# A nanobody against a Cytophagales nucleotidyl transferase domain protein

A tryptophan stands out from a helix on our target, a polymerase nucleotidyl transferase domain-containing protein from Cytophagales. That helix and a neighbouring strand form much of the site.

Here is the target: MEATINPAIEPIVREFKTALQAMYGDRLREVILYGSYARGDYDDESDIDLMVVLSDEKVNTIGEVWKMGDLTTGLLFDYGKVISVLPVAASRFTTSYMPVYQNARREGIML

And here is our starting nanobody: EVQLVESGGGVVQPGGSLRLSCAASGFTSSVGPSYWYRQAAGIERELIASIEPDGSARYVDSVKGRFTISRDNSENTMYLQMNSLRAEDTGLYYCARFGFESGGPGSFKLYWGQGTLVTVSS

This is the structural model for those sequences.
Amino acid sequence: MEATINPAIEPIVREFKTALQAMYGDRLREVILYGSYARGDYDDESDIDLMVVLSDEKVNTIGEVWKMGDLTTGLLFDYGKVISVLPVAASRFTTSYMPVYQNARREGIML
Amino acid sequence: EVQLVESGGGVVQPGGSLRLSCAASGFTSSVGPSYWYRQAAGIERELIASIEPDGSARYVDSVKGRFTISRDNSENTMYLQMNSLRAEDTGLYYCARFGFESGGPGSFKLYWGQGTLVTVSS
């Protein structure tokens, strides 16, 4: 265990990653916890922000979110926590200047 | 600008019915999963129903068989049909929906309405 994850969400993010590994196989490069749970400034209503880095050259963000929808809804029912997902191509994650990607690279926790 | 507006709340007797609506506007693309929550006074907001883009629905046990979630994607409107209402169903009912915030790609976020009040009392 290389990074410390809040124990309250750790089972949730582990189950999410395991399901994504089955769903995406070799396409799945990284699952990165970012946002308030990565920084430590979350509250009871904070979303679990997860970036899903895929090996594809181009990622249809909406399409990938829909593919994950049954999983995230199931986890919401099971644990009561909202997972906000952001699928992204590995090249875009690495090179983009957009604040969300910069913050994830700086503050994110690899799962 | 993303907006979710609930309507249809009111006062009803036990055993009665209400139909809630949630009108969505300002989203940049097709909707993700959508939800109904409720909140009684002094209690955390409770997820009670969900609907996937393909129309598949899930419910918590306390409302299963009494409440029906549905969605009209062409109207960007979601509904909650509430039958056989009980006093414990009293609360503020919120709709929520995933989407992208306009003005630039952020994370895929859950947006909330302001709520509509349902009172079940004799």
């Amino acid at each position: 265990m290389e990074a410390t994850i809040n124990p309250a969400i750790e089972p949730i993010v582990r189950e999410f990653k395991t399901a994504l590994q089955a769903m995406y196989g070799d396409r799945l490069r990284e699952v990165i916890l970012y946002g308030s749970y990565a920084r430590g400034d979350y509250d009871d209503e904070s979303d679990i922000d997860l970036m899903v880095v895929l090996s594809d050259e181009k990622v249809n963000t909406i399409g990938e979110v829909w593919k994950m929808g049954d999983l995230t809804t199931g986890l919401l029912f099971d644990y009561g926590k909202v997972i906000s997902v952001l699928p992204v191509a590995a090249s875009r994650f690495t090179t983009s200047y957009m604040p969300v990607y910069q913050n994830a690279r700086r503050e994110g926790i690899m799962l | 600008e993303v907006q979710l507006v609930e309507s249809g709340g009111g006062v009803v007797q036990p055993g009665g019915s209400l139909r809630l609506s949630c009108a969505a506007s300002g989203f940049t693309s097709s909707v993700g999963p959508s939800y109904w929550y409720r909140q009684a006074a002094g209690i955390e907001r409770e997820l009670i129903a969900s609907i996937e883009p393909d129309g598949s629905a899930r419910y918590v046990d306390s409302v299963k068989g009494r409440f029906t979630i549905s969605r009209d994607n062409s109207e960007n409107t979601m509904y909650l049909q509430m039958n056989s209402l009980r006093a414990e169903d009293t609360g503020l009912y919120y709709c929520a929906r995933f989407g992208f915030e306009s003005g630039g790609p952020g994370s895929f976020k859950l947006y909330w309405g302001q709520g509509t009040l349902v009172t079940v009392s004799s």

Every structure and outcome we discuss is computed, not measured in an assay. Numbering runs sequentially along each chain, without an antibody scheme.

The tryptophan is the target's Trp66, and Asp70, Thr73 and Phe77 follow it along the helix. Each trial mutates the baseline, our best nanobody so far. Mutated residues always belong to the binder, and the partners they touch belong to the target.

## Trial 1

We begin in CDR2, with glutamate 52 to arginine. The glutamate hydrogen-bonds to Thr73 but sits near the negatively charged Asp70.

The variant comes out ahead in the prediction and becomes the baseline. Arg52 forms a salt bridge with Asp70 and a hydrogen bond to the Trp66 backbone, while the binder's Arg58 lets go of Asp70. Turning repulsion into attraction probably explains the gain.

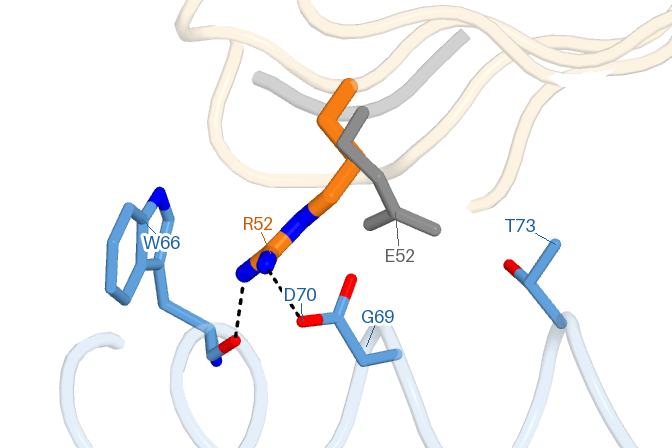
Glutamate 52 (gray) to arginine (orange), with the target's Trp66, Gly69, Asp70 and Thr73 in blue. Dashes in these pictures mark polar contacts in a single prediction; the text goes by what most predictions agree on, which may be fewer bonds.

## Trial 2

In CDR3 we take proline 105 to aspartate. In this baseline, the proline has no stable partner.

This is a far better predicted binder, and we carry it forward. Asp105 rests against Val100. That contact alone hardly explains so large a gain, so perhaps removing the rigid ring also lets the loop settle differently.

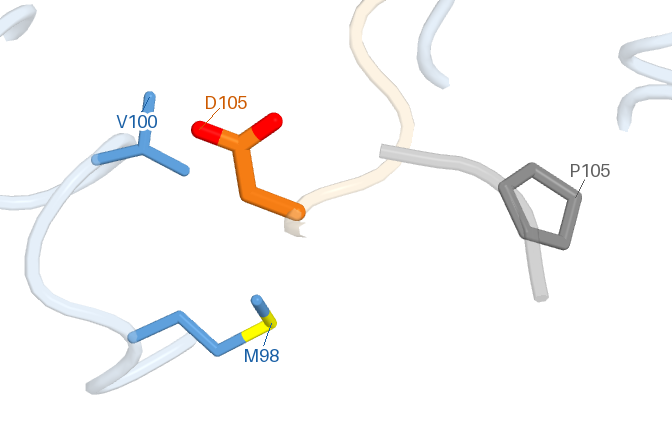
Proline 105 to aspartate near the target's Met98 and Val100, with the old binder laid onto the new pose.

## Trial 3

Two CDR3 mutations come together: aspartate 105 to leucine and serine 107 to proline. The aspartate touches Val100, and the serine hydrogen-bonds to Tyr34.

The pair is predicted to be deleterious. Leu105 finds no lasting partner, and Pro107, with no hydroxyl, only brushes Tyr34, Val85 and Leu86. Either loss could be responsible.

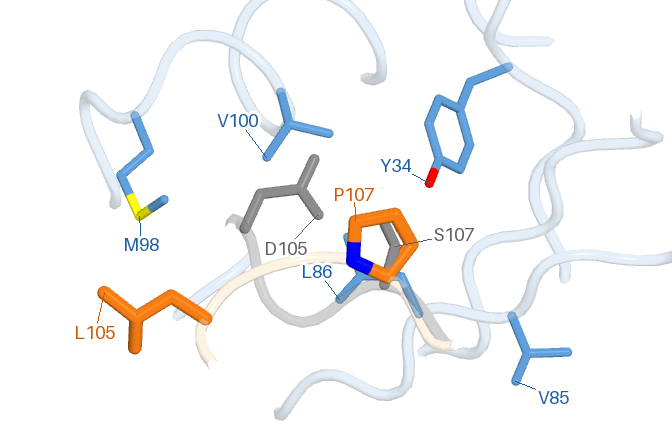
Aspartate 105 to leucine and serine 107 to proline, with the target's Tyr34, Val85, Leu86 and Val100.

## Trial 4

Now we combine arginine 58 to leucine, in CDR2, with aspartate 105 to methionine. The old residues lie against Phe77 and Val100, respectively.

The prediction puts this variant far behind. It cannot be placed reliably on the target, so we have no new contacts to read and cannot divide the blame.

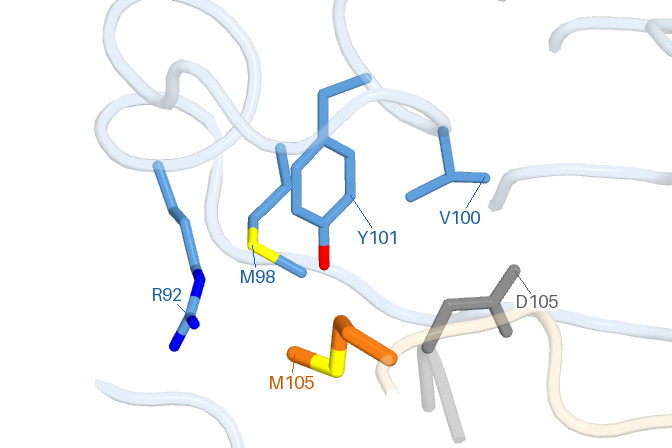
Aspartate 105 to methionine, with the target's Arg92, Met98, Val100 and Tyr101.

## Trial 5

Next is phenylalanine 100 to valine, in CDR3, where the ring covers Thr61 and Val65.

We get a far poorer predicted binder, with no dependable pose. Valine is hydrophobic too, but probably too short to span this patch of helix.

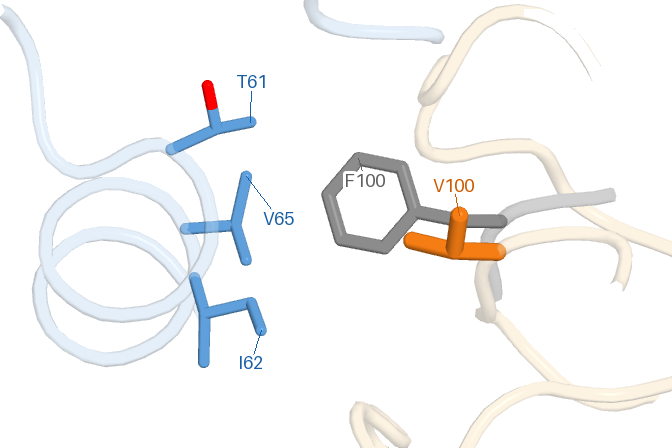
Phenylalanine 100 to valine, laid onto the earlier pose beside the target's Thr61, Ile62 and Val65.

## Trial 6

We take serine 107 to threonine, at the position that hydrogen-bonds to Tyr34.

The variant comes out behind in the prediction. Thr107 keeps a hydroxyl but loses the bond, merely grazing Tyr34 and the strand from Ser84 to Leu86. Its extra methyl may turn the hydroxyl away.

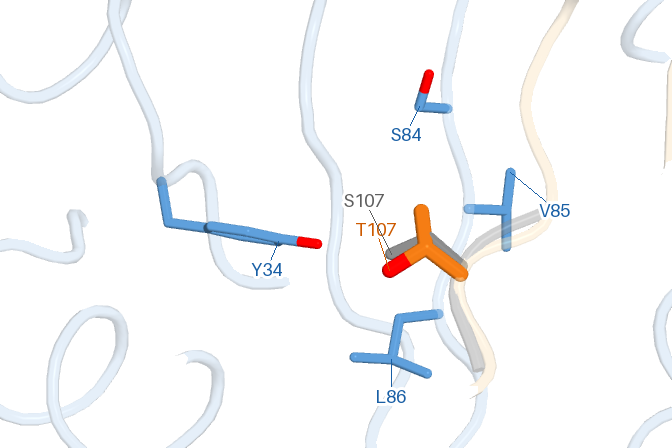
Serine 107 to threonine, with the target's Tyr34, Ser84, Val85 and Leu86.

## Trial 7

Further along CDR3 comes leucine 110 to isoleucine. The leucine sits against Val82.

This is predicted to be strongly deleterious, and no trustworthy pose emerges. The two side chains are isomers, so shape is the likely issue: branching beside the backbone may fit poorly here.

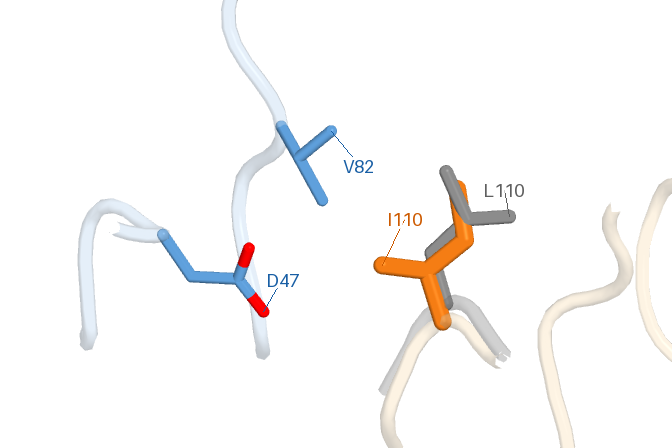
Leucine 110 to isoleucine, laid onto the earlier pose beside the target's Asp47 and Val82.

## Trial 8

Here we change arginine 58 to methionine. The arginine lies against the ring of Phe77.

The variant falls far behind in the prediction. Met58 still touches Phe77, but the nanobody shifts: its Val31 leaves Ile62 and Trp66, and its Ser50 leaves Phe77. New CDR3 contacts with Ile62, Leu86 and Pro99 do not compensate. Arginine may help set the binder's orientation.

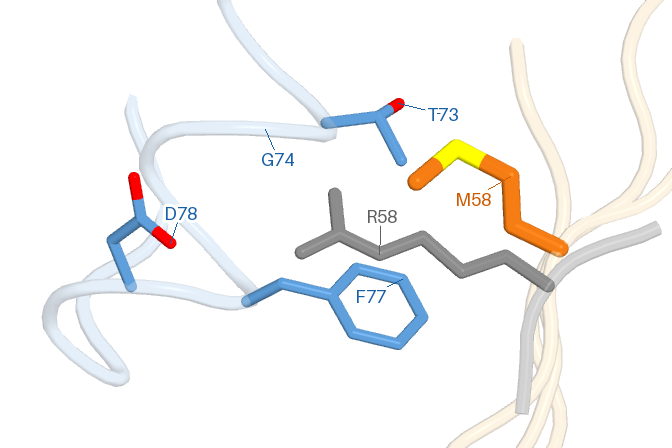
Arginine 58 to methionine, with the target's Thr73, Gly74, Phe77 and Asp78.

## Trial 9

Two CDR2 neighbours change: proline 53 to leucine and aspartate 54 to glycine. The proline rests on Trp66, which the aspartate only skims.

The pair is predicted to be beneficial, and both join the baseline. Yet Leu53 hardly reaches Trp66, and Gly54 has no regular partner, so contacts do not explain the gain. A more flexible loop, or one with less negative charge, might.

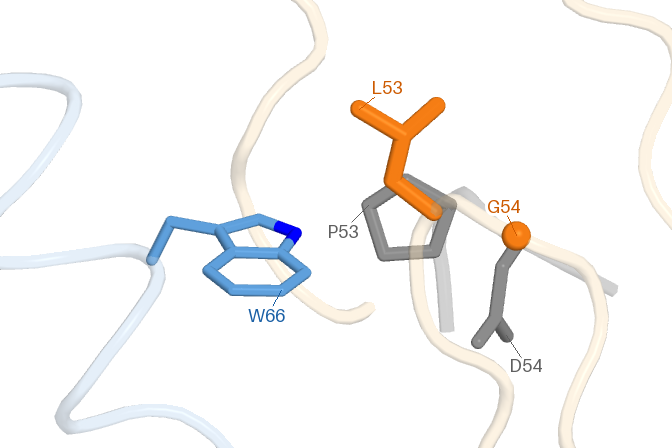
Proline 53 to leucine and aspartate 54 to glycine, beside the target's Trp66.

## Trial 10

In CDR3 we pair glycine 106 to leucine with phenylalanine 108 to proline. The glycine lightly touches Thr61 and the strand. The phenylalanine contacts Val65 and Val85, and its backbone hydrogen-bonds to that of Val85.

The result is a far poorer predicted binder. Leu106 grazes Leu86 and Arg92, Pro108 only skims the strand, and the binder's Asp105 leaves Val100. Proline lacks both an aromatic ring and a backbone NH, a plausible cause, though Leu106 may contribute.

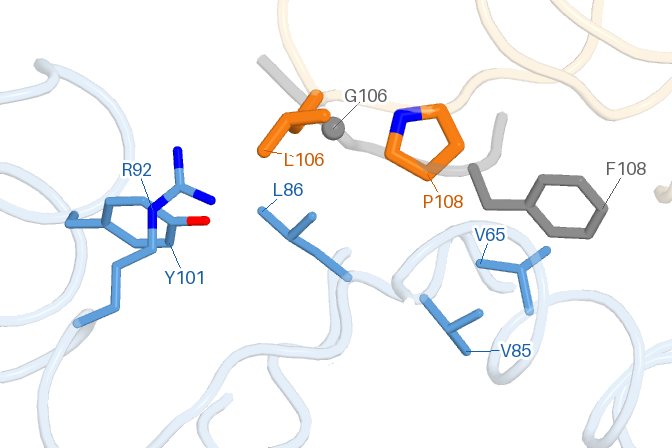
Glycine 106 to leucine and phenylalanine 108 to proline, with the target's Val65, Val85, Leu86 and Arg92.

## Trial 11

Back in CDR2, we try leucine 53 to threonine with arginine 58 to asparagine. The leucine brushes Trp66, and the arginine leans on Phe77.

Together they come out far behind in the prediction. Both new residues keep those contacts, leaving the drop unexplained, although trial 8 makes the loss of arginine a reasonable suspect.

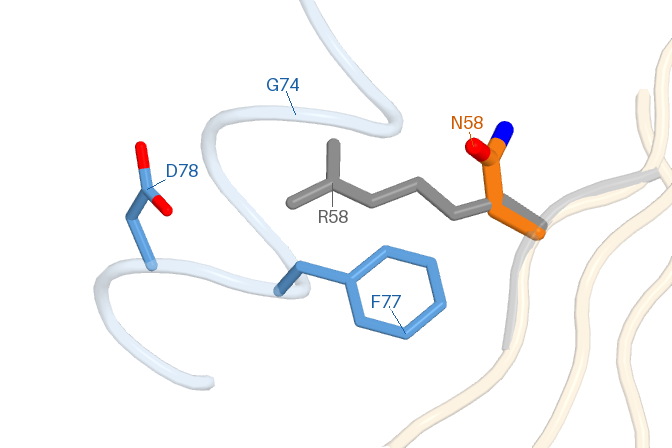
Arginine 58 to asparagine, with the target's Gly74, Phe77 and Asp78.

## Trial 12

Now consider phenylalanine 108 to valine, at the position that engages Val65 and Val85.

The mutation is predicted to be strongly deleterious. Val108 keeps Val65 but loses both the packing and the backbone bond with Val85. Elsewhere, the binder's Val31 leaves Trp66, and its Phe100 trades Val65 for Ile62. The large ring probably holds CDR3 against the strand.

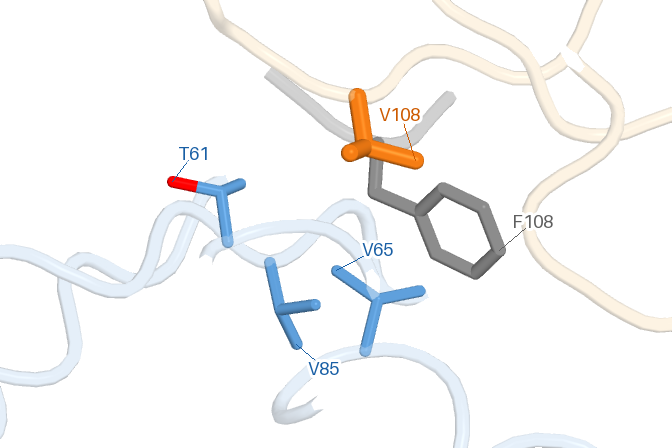
Phenylalanine 108 to valine, with the target's Thr61, Val65 and Val85.

## Trial 13

We take serine 107 to valine. In this baseline, the serine only brushes Tyr34, Val85 and Leu86.

This gives a far poorer predicted binder. Val107 makes similarly faint contacts, but the binder's Asp105 loses Val100. Together with the threonine result, this suggests that the loop prefers a small, unbranched residue here.

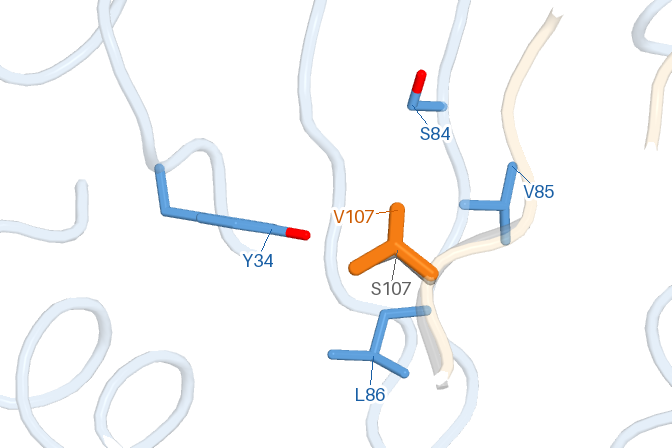
Serine 107 to valine, with the target's Tyr34, Ser84, Val85 and Leu86.

## Trial 14

Next comes aspartate 105 to proline, restoring the starting residue where the aspartate meets Val100.

In the prediction, it lands far behind. Pro105 touches Met98 instead. This mirrors trial 2 and supports the idea that proline constrains the loop unfavorably.

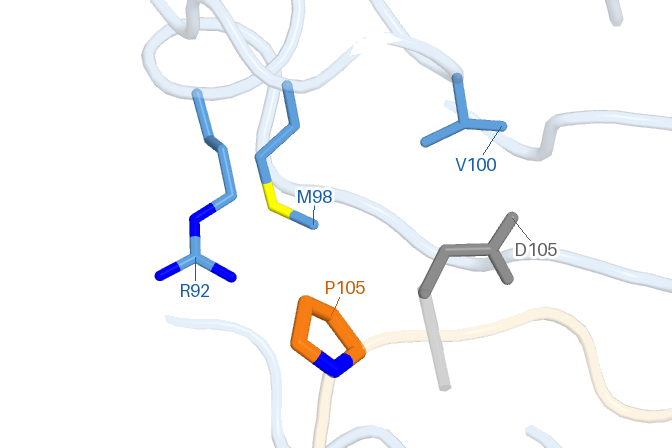
Aspartate 105 to proline, with the target's Arg92, Met98 and Val100.

## Trial 15

We combine arginine 52 to tyrosine with leucine 110 to valine. The arginine lies on Trp66 and forms a salt bridge with Asp70, while the leucine contacts Val82.

The pair is predicted to be strongly deleterious, and its placement is uncertain. Tyrosine cannot make the salt bridge, and valine branches like the isoleucine of trial 7, so either could matter.

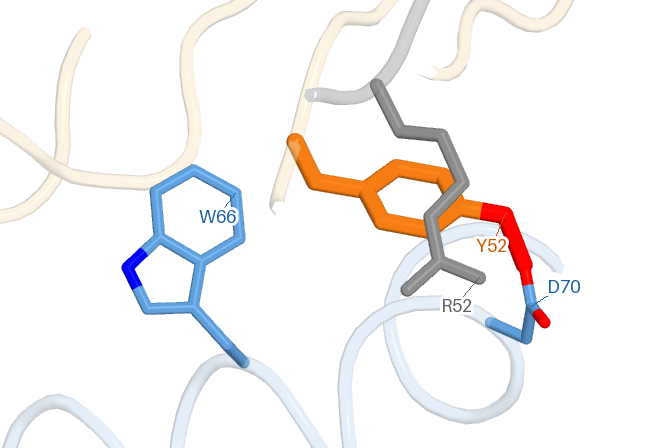
Arginine 52 to tyrosine, with the target's Trp66 and Asp70.

## Trial 16

At the contact with Phe77, we change arginine 58 to serine.

The variant is a far poorer predicted binder. Ser58 still meets Phe77, but the pose shifts, drawing the binder's Val31 off Ile62 and Trp66 and its Phe100 from Val65 to Leu86. As with methionine, simply touching Phe77 seems insufficient.

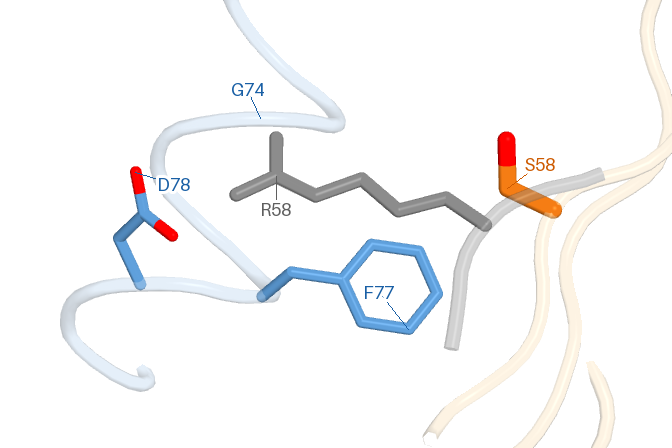
Arginine 58 to serine, with the target's Gly74, Phe77 and Asp78.

## Trial 17

In CDR1 we take tyrosine 35 to histidine. The tyrosine hydrogen-bonds to Thr73 and nestles against it and Leu76.

Histidine comes out far behind in the prediction. Only the Leu76 contact survives, probably because the shorter side chain cannot reach Thr73.

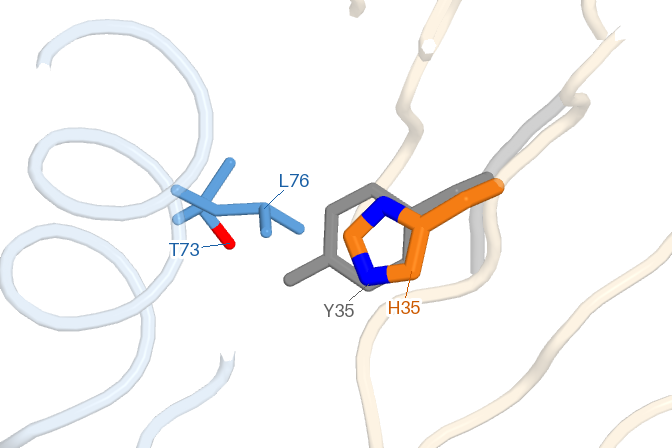
Tyrosine 35 to histidine, with the target's Thr73 and Leu76.

## Trial 18

Also in CDR1 is valine 31 to isoleucine. The valine touches Ile62, Val65 and Trp66.

The mutation is predicted to be neutral, so the baseline stands. Ile31 keeps only Ile62, and its added hydrophobic bulk may offset the lost contacts.

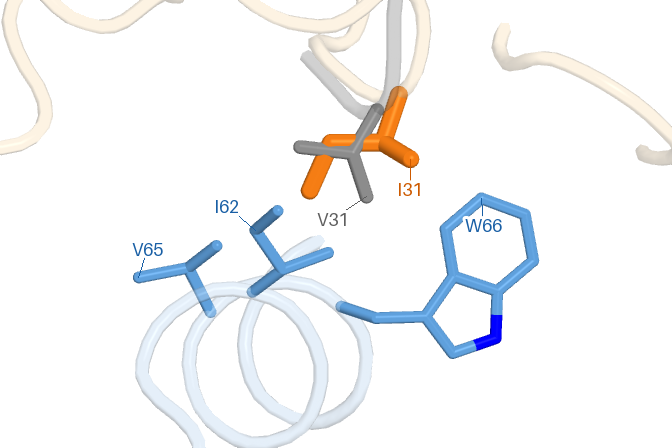
Valine 31 to isoleucine, with the target's Ile62, Val65 and Trp66.

## Trial 19

We pair leucine 53 to proline with lysine 109 to arginine, the latter in CDR3. The old residues just graze Trp66 and Ser84, respectively.

The prediction comes out about level, and we keep the baseline. Pro53 rests on Trp66, while Arg109 forms salt bridges with Asp47 and Asp49 and hydrogen-bonds to Ser84. The cost of pulling charges from water may cancel the benefit, or the mutations may offset each other.

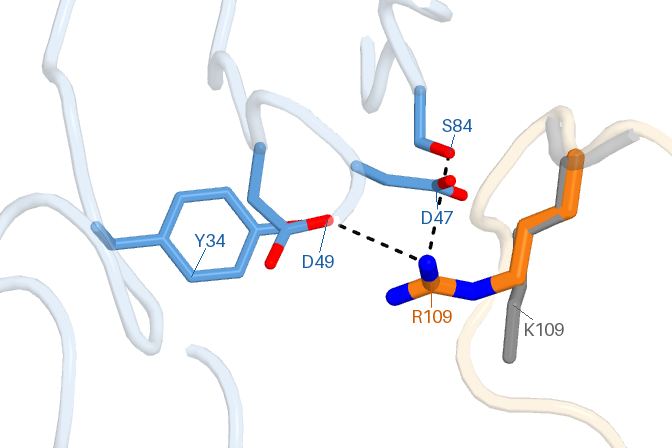
Lysine 109 to arginine, with the target's Tyr34, Asp47, Asp49 and Ser84.

## What this target wants

Our best design comes from trial 9 and carries Arg52, Leu53, Gly54 and Asp105. It is a far better predicted binder than the start, with a confidently modelled interface.

Here is its sequence: EVQLVESGGGVVQPGGSLRLSCAASGFTSSVGPSYWYRQAAGIERELIASIRLGGSARYVDSVKGRFTISRDNSENTMYLQMNSLRAEDTGLYYCARFGFESGGDGSFKLYWGQGTLVTVSS

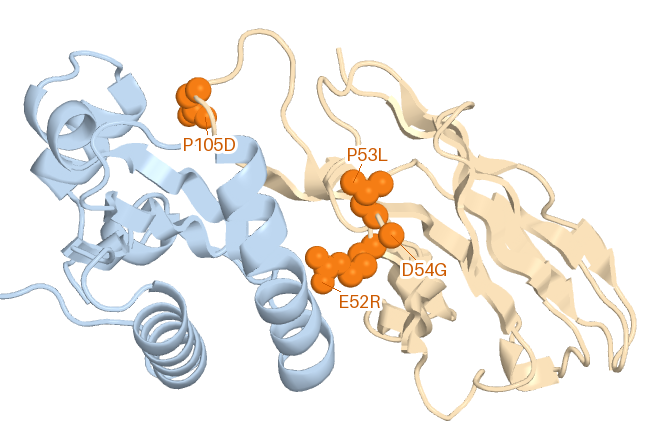
The final complex, with the target pale blue, the binder pale orange and the side chains that differ from the start as orange spheres.

Along the target's helix, the predictions favor a positive Arg52 facing Asp70, Tyr35 reaching Thr73, and Arg58 against Phe77, which the binder's framework Leu47 and Val60 also touch. Binder position 31 accepts valine or isoleucine.

In CDR3, they favor aromatic rings at 100 and 108 around the target's Val65, a backbone bond to its Val85, and Leu110 on its Val82. The loop does best with aspartate at 105 and a small serine at 107.

They disfavor a negative charge at 52, proline at 105, replacing Arg58, and side chains that branch beside the backbone at 100, 107, 108 or 110. Extra contacts alone do not guarantee a better predicted binder.